# Editing an antibody against an ArsR family regulator

The target was a DNA-binding transcriptional regulator of the ArsR family from Oceanotoga teriensis, possibly a single domain of it.

Target sequence: MLIINKNILKKLKAISHEERLNILKTLIKEPTCVCELNKNSNYSQPNLSKHLKILKDADIIDYKKEGNKVIYFIIDKKIIEVLKILSI

Starting antibody Fv, numbered sequentially along each chain: VH: QVQLVQSGGGVVQPRRSLRLSCAASGFDIEYTGMHWVRQAPGKGLEWVAVILGPLGDKYYADSVKGRFTVSRDNSKNTLYLQMNSLRAEDTSVYYCARPDYDDKGRPPSYNALDTWGQGTLVTVSS VL: QPVLTQPPSASGSPGQRVTISCSGSSSNIGSRDVNWYQQLPGTAPKLLIYSDNKRPSGVPDRFSGSKSGTSASLAISGLQSEDEAVYYCAARDRSLGPALVFGGGTKLTVL

The two are predicted to dock like this:
């Protein structure tokens, strides 16, 4: 019998979006500041912040502040392995 | 504690090959960018190569592209630089280096190489 | 290839303030963090300044970094004999992805 953990479902929903996968494609290479994430996409800052919040609320990414910069990175090793398998 | 210990240098003839090793401890190299930087005798620092993140994306300086290959063995926590078709101008001390984590174990502030190996001399002479 | 330009040498007497410049372009210093490295004779480089003006733990506050436009500066106040070293600026460049660009280095002599 398969039992679906609600936390796993939240994570799967969080990554099931083209723009959030593009964010993760950048972050899996290295921690990246919001300023660089903006430059690599056509996101407005409010739209990017919304996607980052969805990923953070699902415990896939986290951030640290360094002065006026906010640097994001992936914290979920299982999601990293999924991204490796998908060859994103 | 975080440490990088290098080995594998020496004297080689031109057009020969050499592989450098950089053994890491205190962190997992799979999840950290790992850089090679070299310094010719009496000269400045020159960036050589990096292997980035779990996907293992590799980037090279133009001066070594096609001749050098960066790689790693995650099970041995060891970084390598395979140097083929060596030239006299490749004579340098080679350093491995990585961005460090802050005092709370969070990833490094972007691009700063805080941890360096001790350096390995490669001499290419005829 | 982008170049970060530093003076090849600098000098000062004990107790004085010395500055070391690093000139670049909008694709590197103008848009990316500048880091500074100190290399004492016979040793590996040591991170001295990161993110333009921040010091790692253990680096004295007499070392300070600044950036304006496409130029960066390292200042050393209260100069001491042990500050005699080569100093390198470094940054990424937008055209080179994750590659690091180093300045040519400035050899500081304490008189």
């Amino acid at each position: 019998m398969l039992i679906i953990n609600k936390n796993i479902l939240k994570k799967l929903k969080a990554i099931s979006h083209e723009e959030r996968l593009n964010i993760l494609k950048t972050l899996i290479k290295e921690p990246t500041c919001v300023c660089e994430l903006n430059k690599n996409s056509n996101y407005s800052q409010p739209n990017l912040s919304k996607h980052l919040k969805i990923l953070k609320d699902a415990d896939i990414i986290d951030y640290k502040k360094e002065g006026n910069k906010v640097i994001y990175f992936i914290i979920d090793k299982k999601i990293i392995e999924v991204l490796k398998i998908l060859s994103i | 504690q975080v440490q990088l210990v290098q080995s594998g240098g020496g004297v080689v003839q031109p057009r020969r090959s050499l592989r450098l090793s950089c053994a890491a401890s205190g962190f997992d190299i799979e999840y950290t960018g790992m850089h090679w930087v070299r310094q010719a005798p009496g000269k400045g620092l020159e960036w050589v190569a990096v292997i980035l993140g779990p996907l293992g994306d590799k980037y090279y300086a133009d001066s070594v592209k096609g001749r050098f290959t960066v790689s790693r063995d995650n099970s041995k926590n060891t970084l390598y630089l395979q140097m083929n078709s060596l030239r006299a101008e490749d004579t340098s001390v080679y350093y491995c280096a990585r961005p460090d984590y802050d005092d709370k174990g969070r990833p490094p502030s972007y691009n700063a190489l805080d941890t360096w190996g001790q350096g390995t001399l490669v001499t290419v002479s005829s | 290839q982008p170049v970060l330009t530093q003076p090849p040498s600098a000098s000062g007497s004990p107790g004085q303030r010395v500055t070391i410049s690093c000139s670049g372009s909008s694709s590197n210093i103008g848009s990316r963090d500048v880091n500074w490295y100190q290399q004492l004779p016979g040793t590996a480089p040591k991170l001295l300044i990161y993110s333009d003006n921040k010091r790692p733990s253990g680096v004295p506050d007499r070392f300070s970094g600044s950036k304006s436009g496409t130029s960066a500066s390292l200042a050393i106040s209260g100069l001491q004999s042990e500050d005699e070293a080569v100093y390198y600026c470094a940054a990424r460049d937008r055209s080179l992805g994750p590659a690091l660009v180093f300045g040519g280095g400035t050899k500081l002599t304490v008189l």

All structures and binding outcomes described here were computed, not measured.

## The second heavy loop and the light chain contacts

The first candidate carried three heavy chain edits: proline in place of Leu52, alanine in place of Gly53 and tyrosine in place of Leu55. Heavy Leu52 had brushed target Lys29 and Glu30, heavy Gly53 had grazed target Ile28 and Lys29, and heavy Leu55 had rested against target Ile28 and Lys84. Predicted affinity fell sharply relative to the starting design. No reliable binding arrangement emerged, and the effects of the three edits could not be separated.

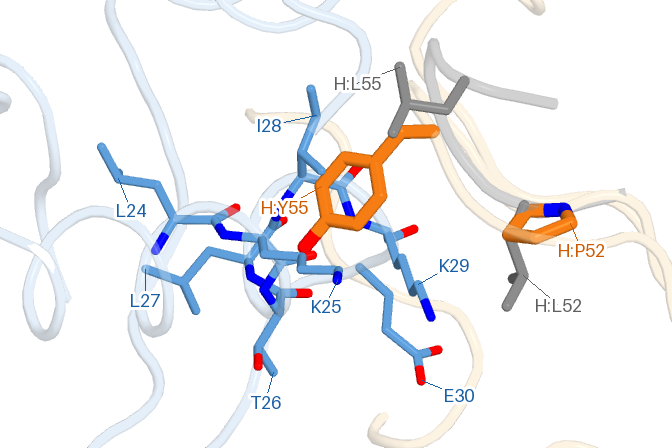
Tyrosine in place of heavy Leu55 and proline in place of heavy Leu52 are overlaid on the earlier pose near target Ile28, Lys29 and Glu30, with old side chains gray, new ones orange and target residues blue. These views use one predicted model apiece and draw its polar contacts as dashes; the text follows the consensus of the predictions, so the two can differ.

The next candidate put asparagine in place of heavy Leu52, glutamine in place of heavy Pro54 and glycine in place of heavy Ser109. Whereas the leucine had made only glancing contact, the proline had nestled against target Ile28, Ile80 and Lys84. The serine had skimmed target Glu66 and Ile71. These edits left the antibody a much weaker binder in the prediction. Its placement was uncertain, although a long, polar glutamine plausibly suited the two isoleucines poorly.

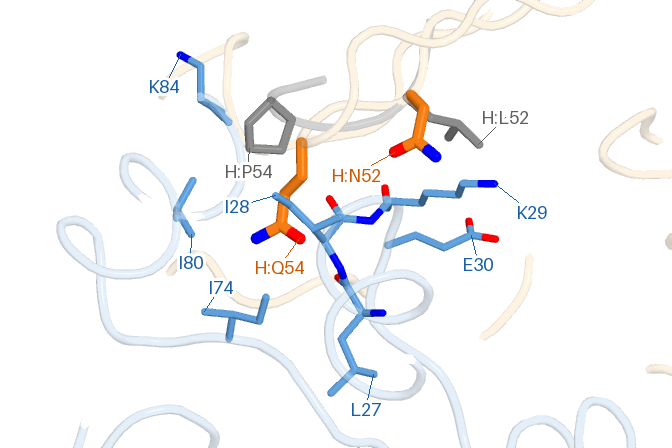
Glutamine in place of heavy Pro54 and asparagine in place of heavy Leu52 are overlaid on the earlier pose near target Ile28, Glu30, Ile80 and Lys84.

Another candidate combined phenylalanine in place of heavy Tyr59, proline in place of light Asp33 and methionine in place of light Ser51. The aspartate had formed a salt bridge with target Lys69, while the tyrosine and serine had just reached target Lys29 and Glu66, respectively. Modelled binding was far worse than that of the starting design. No dependable pose was found. Proline could not have kept the salt bridge, but the other edits may also have contributed.

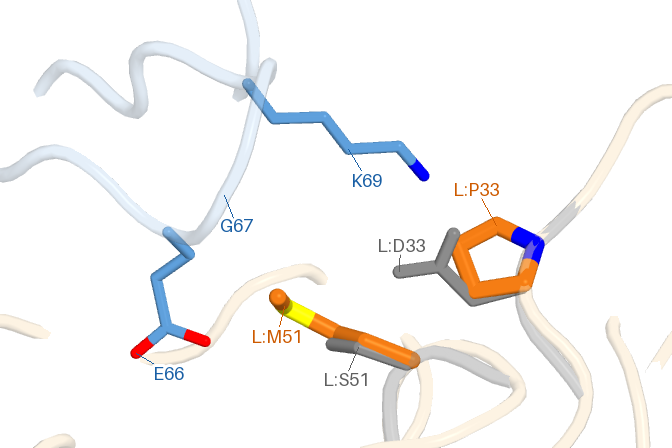
Methionine in place of light Ser51 and proline in place of light Asp33 are overlaid on the earlier pose near target Glu66, Gly67 and Lys69.

Glutamine in place of heavy Leu52 was then combined with tyrosine in place of heavy Leu55 and asparagine in place of light Asp33. The old residues had supplied, in turn, faint contact with target Lys29 and Glu30, packing against target Ile28 and Lys84, and the bridge to target Lys69. After these edits, computed affinity was much lower. The complex could not be modelled with confidence, so altered packing and the lost charge both remained possible causes.

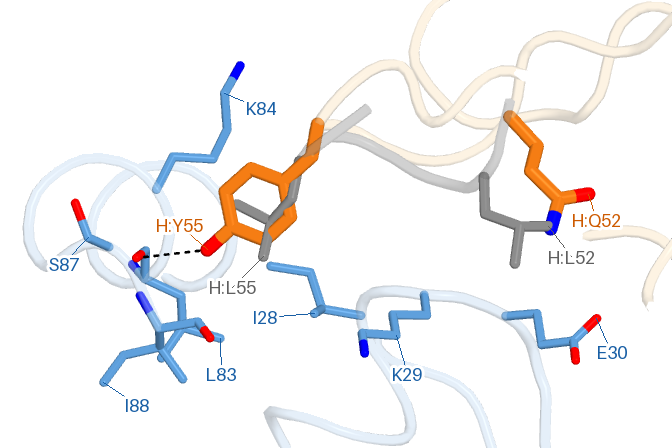
Tyrosine in place of heavy Leu55 and glutamine in place of heavy Leu52 are shown with target Ile28, Lys29, Glu30 and Lys84.

A single edit followed: histidine in place of light Arg92, which had formed a salt bridge with target Glu30. This made for a far worse predicted binder, with no trustworthy pose. Histidine is shorter than arginine and mostly uncharged at neutral pH, so it probably could not sustain the pairing.

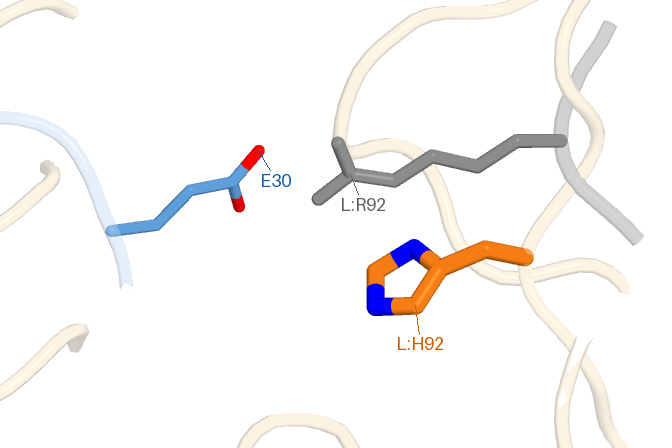
Histidine in place of light Arg92 is shown with target Glu30.

## The patch around target Ile28 and Ile80

Glutamate in place of heavy Leu55 changed a side chain that had lain against target Ile28 and Lys84. The edit amounted to a large loss in predicted binding, and the new contacts could not be established. Although glutamate can pair with lysine, the result suggested that this site favored nonpolar contact with the isoleucine and the lysine's hydrocarbon stem.

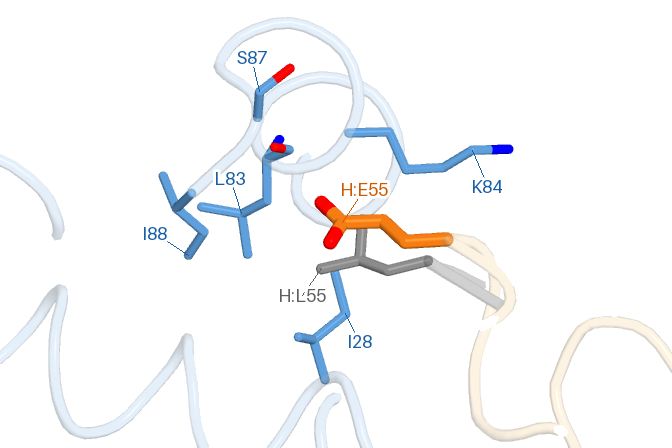
Glutamate in place of heavy Leu55 is overlaid on the earlier pose near target Ile28, Leu83 and Lys84.

The next edit was tryptophan in place of heavy Tyr31, which had leaned on target Lys77 and Ile80 from the first heavy loop. Predicted affinity decreased greatly, and the starting design remained the best design so far. No convincing complex emerged. The larger ring may have fitted poorly, or the tyrosine hydroxyl may have been missed.

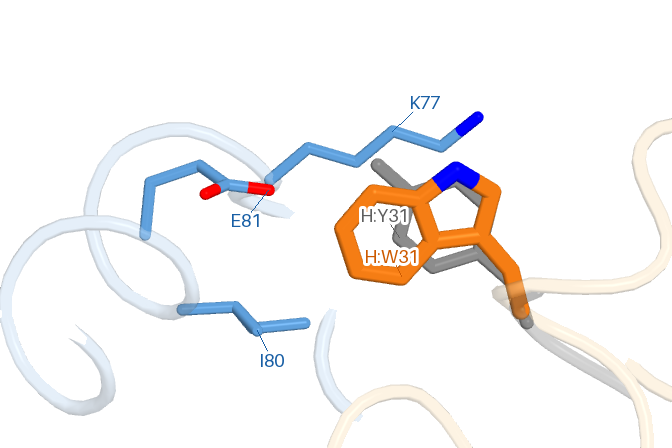
Tryptophan in place of heavy Tyr31 is shown with target Lys77, Ile80 and Glu81.

## The third heavy loop and the loops around it

Leucine in place of heavy Pro108 altered a residue that had only grazed target Pro31 and Lys64. The swap left the antibody a stronger predicted binder, and it was carried forward in the best design so far. The leucine made equally faint contact, with target Lys64 and Glu66, so its contacts did not explain the gain. Removing proline's backbone constraint may have let the loop settle more favorably.

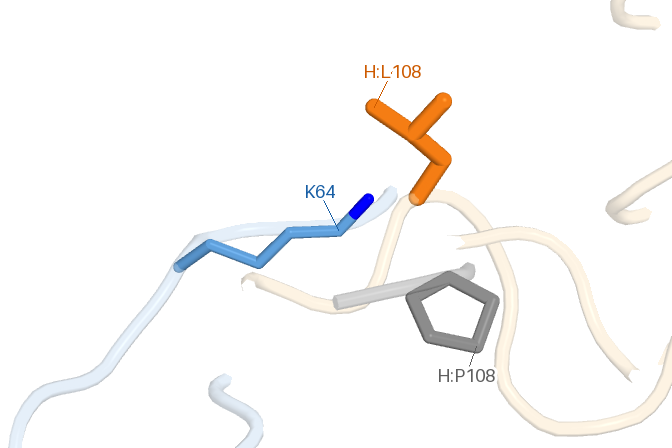
Leucine in place of heavy Pro108 is shown near target Lys64, with the old antibody overlaid on the new pose.

On this background came glycine in place of heavy Pro54, valine in place of heavy Leu108 and lysine in place of light Arg32. The proline had sat against target Ile28, Ile80 and Lys84, and the leucine had brushed target Lys64 and Glu66. The arginine had paired with target Glu36. Modelled binding was worse than that of the best design so far.

Glycine kept only a faint hold on the proline's partners, valine touched much as leucine had, and lysine retained the salt bridge but lay near the like charge of target Lys39. Light Arg94 lost a salt bridge to target Glu36 and its packing against target Lys39. Target Lys29 gained packing from heavy Leu52 and a backbone-to-backbone hydrogen bond with heavy Gly53. The losses apparently outweighed these gains, though no single edit could be blamed.

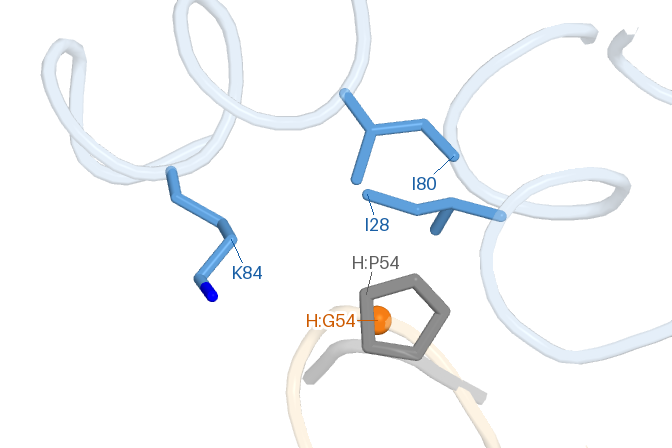
Glycine in place of heavy Pro54 is shown with target Ile28, Ile80 and Lys84.

The next candidate had isoleucine in place of heavy Pro107, which had rested on target Pro31 and Phe73 and hydrogen-bonded through its backbone to target Lys64. Afterward, predicted affinity was about the same, and the edit was not kept. Isoleucine retained only the packing against target Pro31, suggesting that another nonpolar residue could serve here without the other contacts.

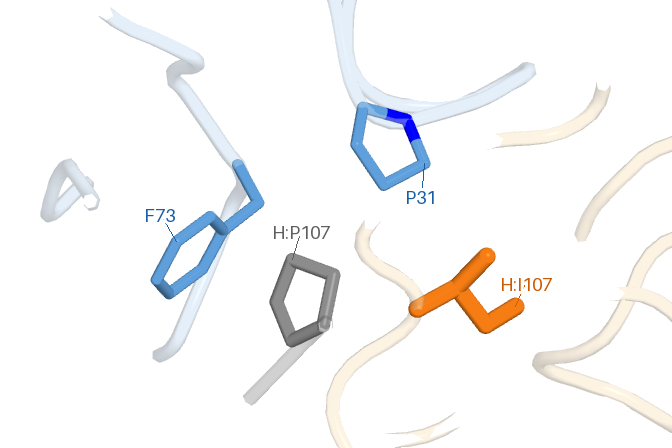
Isoleucine in place of heavy Pro107 is shown with target Pro31 and Phe73.

Aspartate in place of heavy Tyr31 exchanged the ring lying against target Lys77 and Ile80 for a short acid. This made for a worse binder in the prediction. The aspartate formed a salt bridge with target Lys77, but the ring's packing was gone. Heavy Leu52 and Gly53 again gained their contacts with target Lys29, while light Arg94 lost its bridge to target Glu36. Together with the tryptophan result, this implied that tyrosine's particular fit mattered more than bulk or complementary charge.

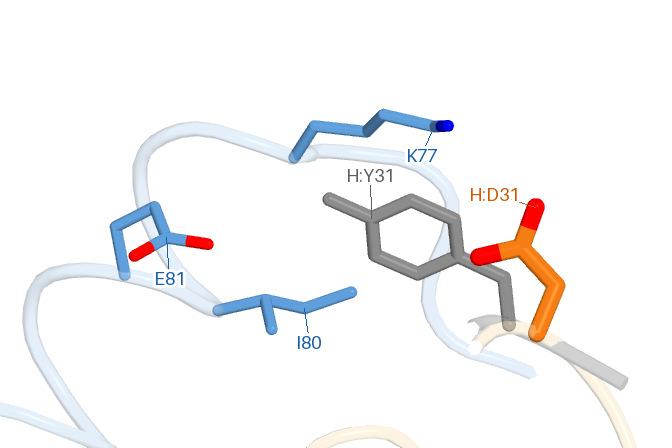
Aspartate in place of heavy Tyr31 is shown with target Lys77, Ile80 and Glu81.

Tryptophan in place of heavy Tyr110 enlarged a ring that had pressed against target Pro31 and Ile71. The edit made little difference to predicted binding and was set aside. Tryptophan still met target Ile71 and hydrogen-bonded to the backbone of target Pro31, while light Arg94 lost its packing against target Lys39. The site seemed to accommodate either aromatic residue.

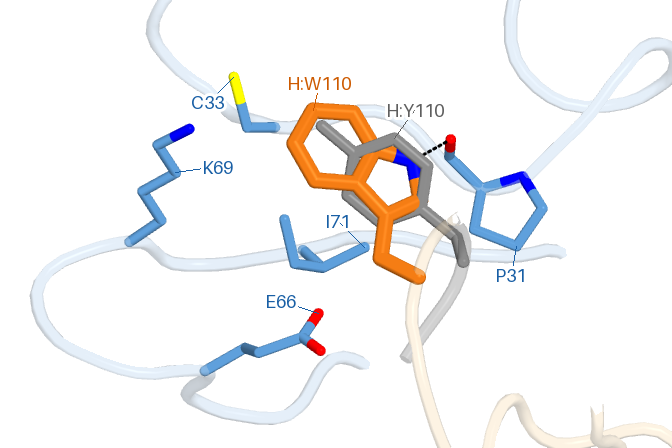
Tryptophan in place of heavy Tyr110 is shown with target Pro31, Cys33 and Ile71.

## The second heavy loop and the interface margins

Valine in place of heavy Pro54 changed only the residue seated against target Ile28, Ile80 and Lys84. Relative to the best design so far, computed affinity dropped steeply, and no reliable pose remained. Nonpolar character alone was apparently insufficient. Valine branches close to the backbone and may have crowded the site or distorted the loop.

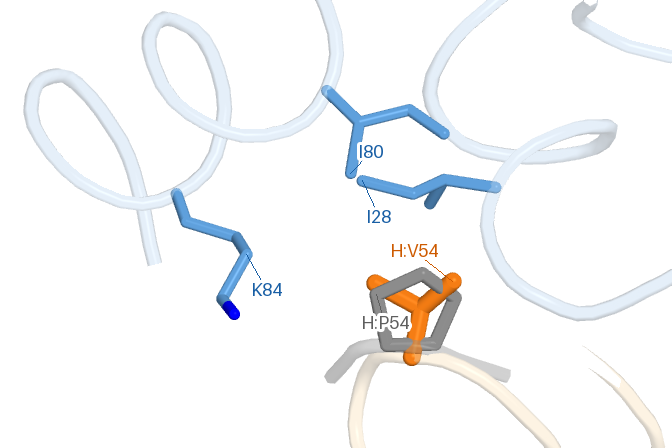
Valine in place of heavy Pro54 is shown with target Ile28, Ile80 and Lys84.

Another candidate had three heavy chain edits: glutamate in place of Asp57, glutamate in place of Pro99 and proline in place of Leu108. Heavy Asp57 had just reached target Lys29, heavy Pro99 had made no consistent target contact, and heavy Leu108 had skimmed target Lys64 and Glu66. The swaps left a much weaker predicted binder whose placement was uncertain. Restoring the proline reversed an earlier favorable edit, but either glutamate could have added to the loss.

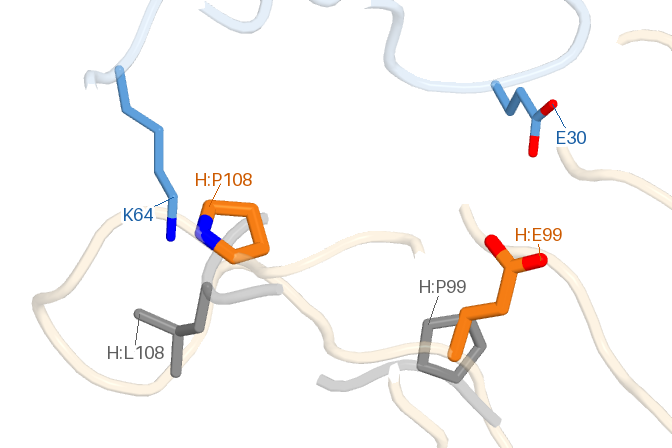
Proline in place of heavy Leu108 and glutamate in place of heavy Pro99 are overlaid on the earlier pose near target Glu30 and Lys64.

Lysine in place of heavy Leu52 introduced a charge where leucine had brushed target Lys29 and Glu30. Predicted binding was worse than that of the best design so far. The lysine lay against target Glu30 and formed a salt bridge with it, but packing was lost between heavy Leu55 and target Lys84, and between light Arg94 and target Lys39. The new pair may have shifted the antibody at the expense of existing contacts.

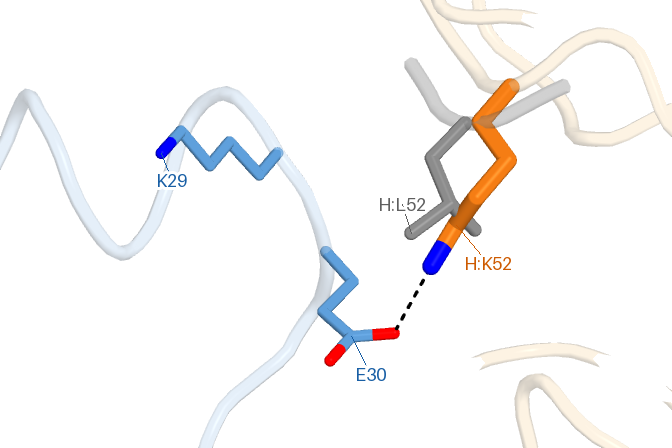
Lysine in place of heavy Leu52 is shown with target Lys29 and Glu30.

Glutamate in place of heavy Thr32 was combined with alanine in place of heavy Pro54 and tyrosine in place of light Leu100. Of the old residues, only the proline had made steady contact, with target Ile28, Ile80 and Lys84. After these edits, predicted affinity was higher, and all three were kept. Alanine only grazed the proline's partners, and neither of the other new residues touched the target consistently. The contacts therefore did not explain the gain, and no edit could be credited alone.

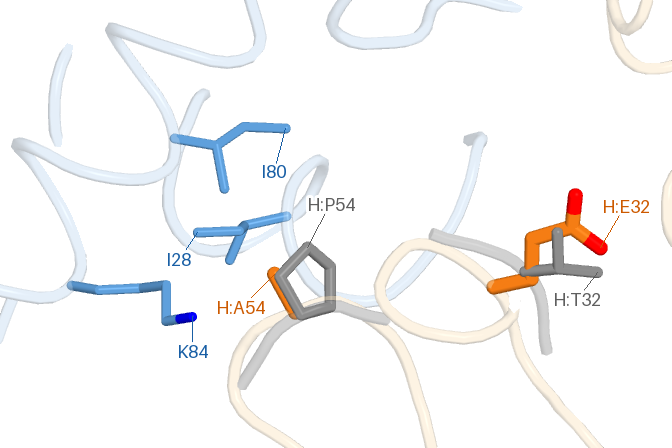
Alanine in place of heavy Pro54 and glutamate in place of heavy Thr32 are shown with target Ile28, Ile80 and Lys84.

## The whole interface

This candidate was the best overall, differing from the start by heavy Glu32, Ala54 and Leu108 and light Tyr100. Its predicted binding was far better than that of the starting design, and its interface was modelled with moderate confidence.

Final design: VH: QVQLVQSGGGVVQPRRSLRLSCAASGFDIEYEGMHWVRQAPGKGLEWVAVILGALGDKYYADSVKGRFTVSRDNSKNTLYLQMNSLRAEDTSVYYCARPDYDDKGRPLSYNALDTWGQGTLVTVSS VL: QPVLTQPPSASGSPGQRVTISCSGSSSNIGSRDVNWYQQLPGTAPKLLIYSDNKRPSGVPDRFSGSKSGTSASLAISGLQSEDEAVYYCAARDRSLGPAYVFGGGTKLTVL

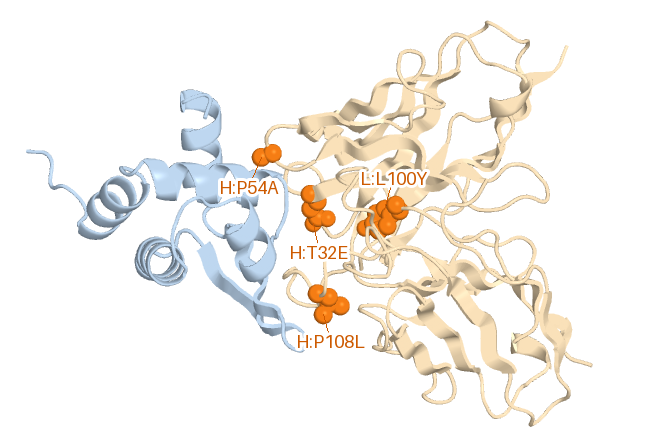
The final complex is shown with the target pale blue, the antibody pale orange and the side chains that differ from the start as orange spheres.

The predictions favored closely fitted packing supported by salt bridges. Tyrosine suited heavy position 31, where it finally lay against target Lys77 and Ile80 and hydrogen-bonded to target Glu81. Leucine suited heavy position 55, against target Ile28 and Lys84. Heavy Arg106, Pro107 and Tyr110 covered the surface around target Pro31 and Phe73. This region was more tolerant, accepting nonpolar isoleucine at heavy position 107 or aromatic tryptophan at heavy position 110.

Among the charges, light Arg92 opposite target Glu30 had the clearest support. The final model also paired light Arg94 with target Glu36 and set acids against target lysines: heavy Glu30 with Lys84, heavy Asp57 with Lys29, heavy Asp102 with Lys64 and light Asp33 with Lys69.

The predictions further favored leucine over proline at heavy position 108, and a compact residue at heavy position 54, either proline or, with its accompanying edits, alanine. They disfavored valine at heavy position 54, tryptophan at heavy position 31 and histidine at light position 92. They also disfavored the charged residues tried at heavy positions 31, 52 and 55: even where a new salt bridge formed, it did not appear to repay the contacts that were lost.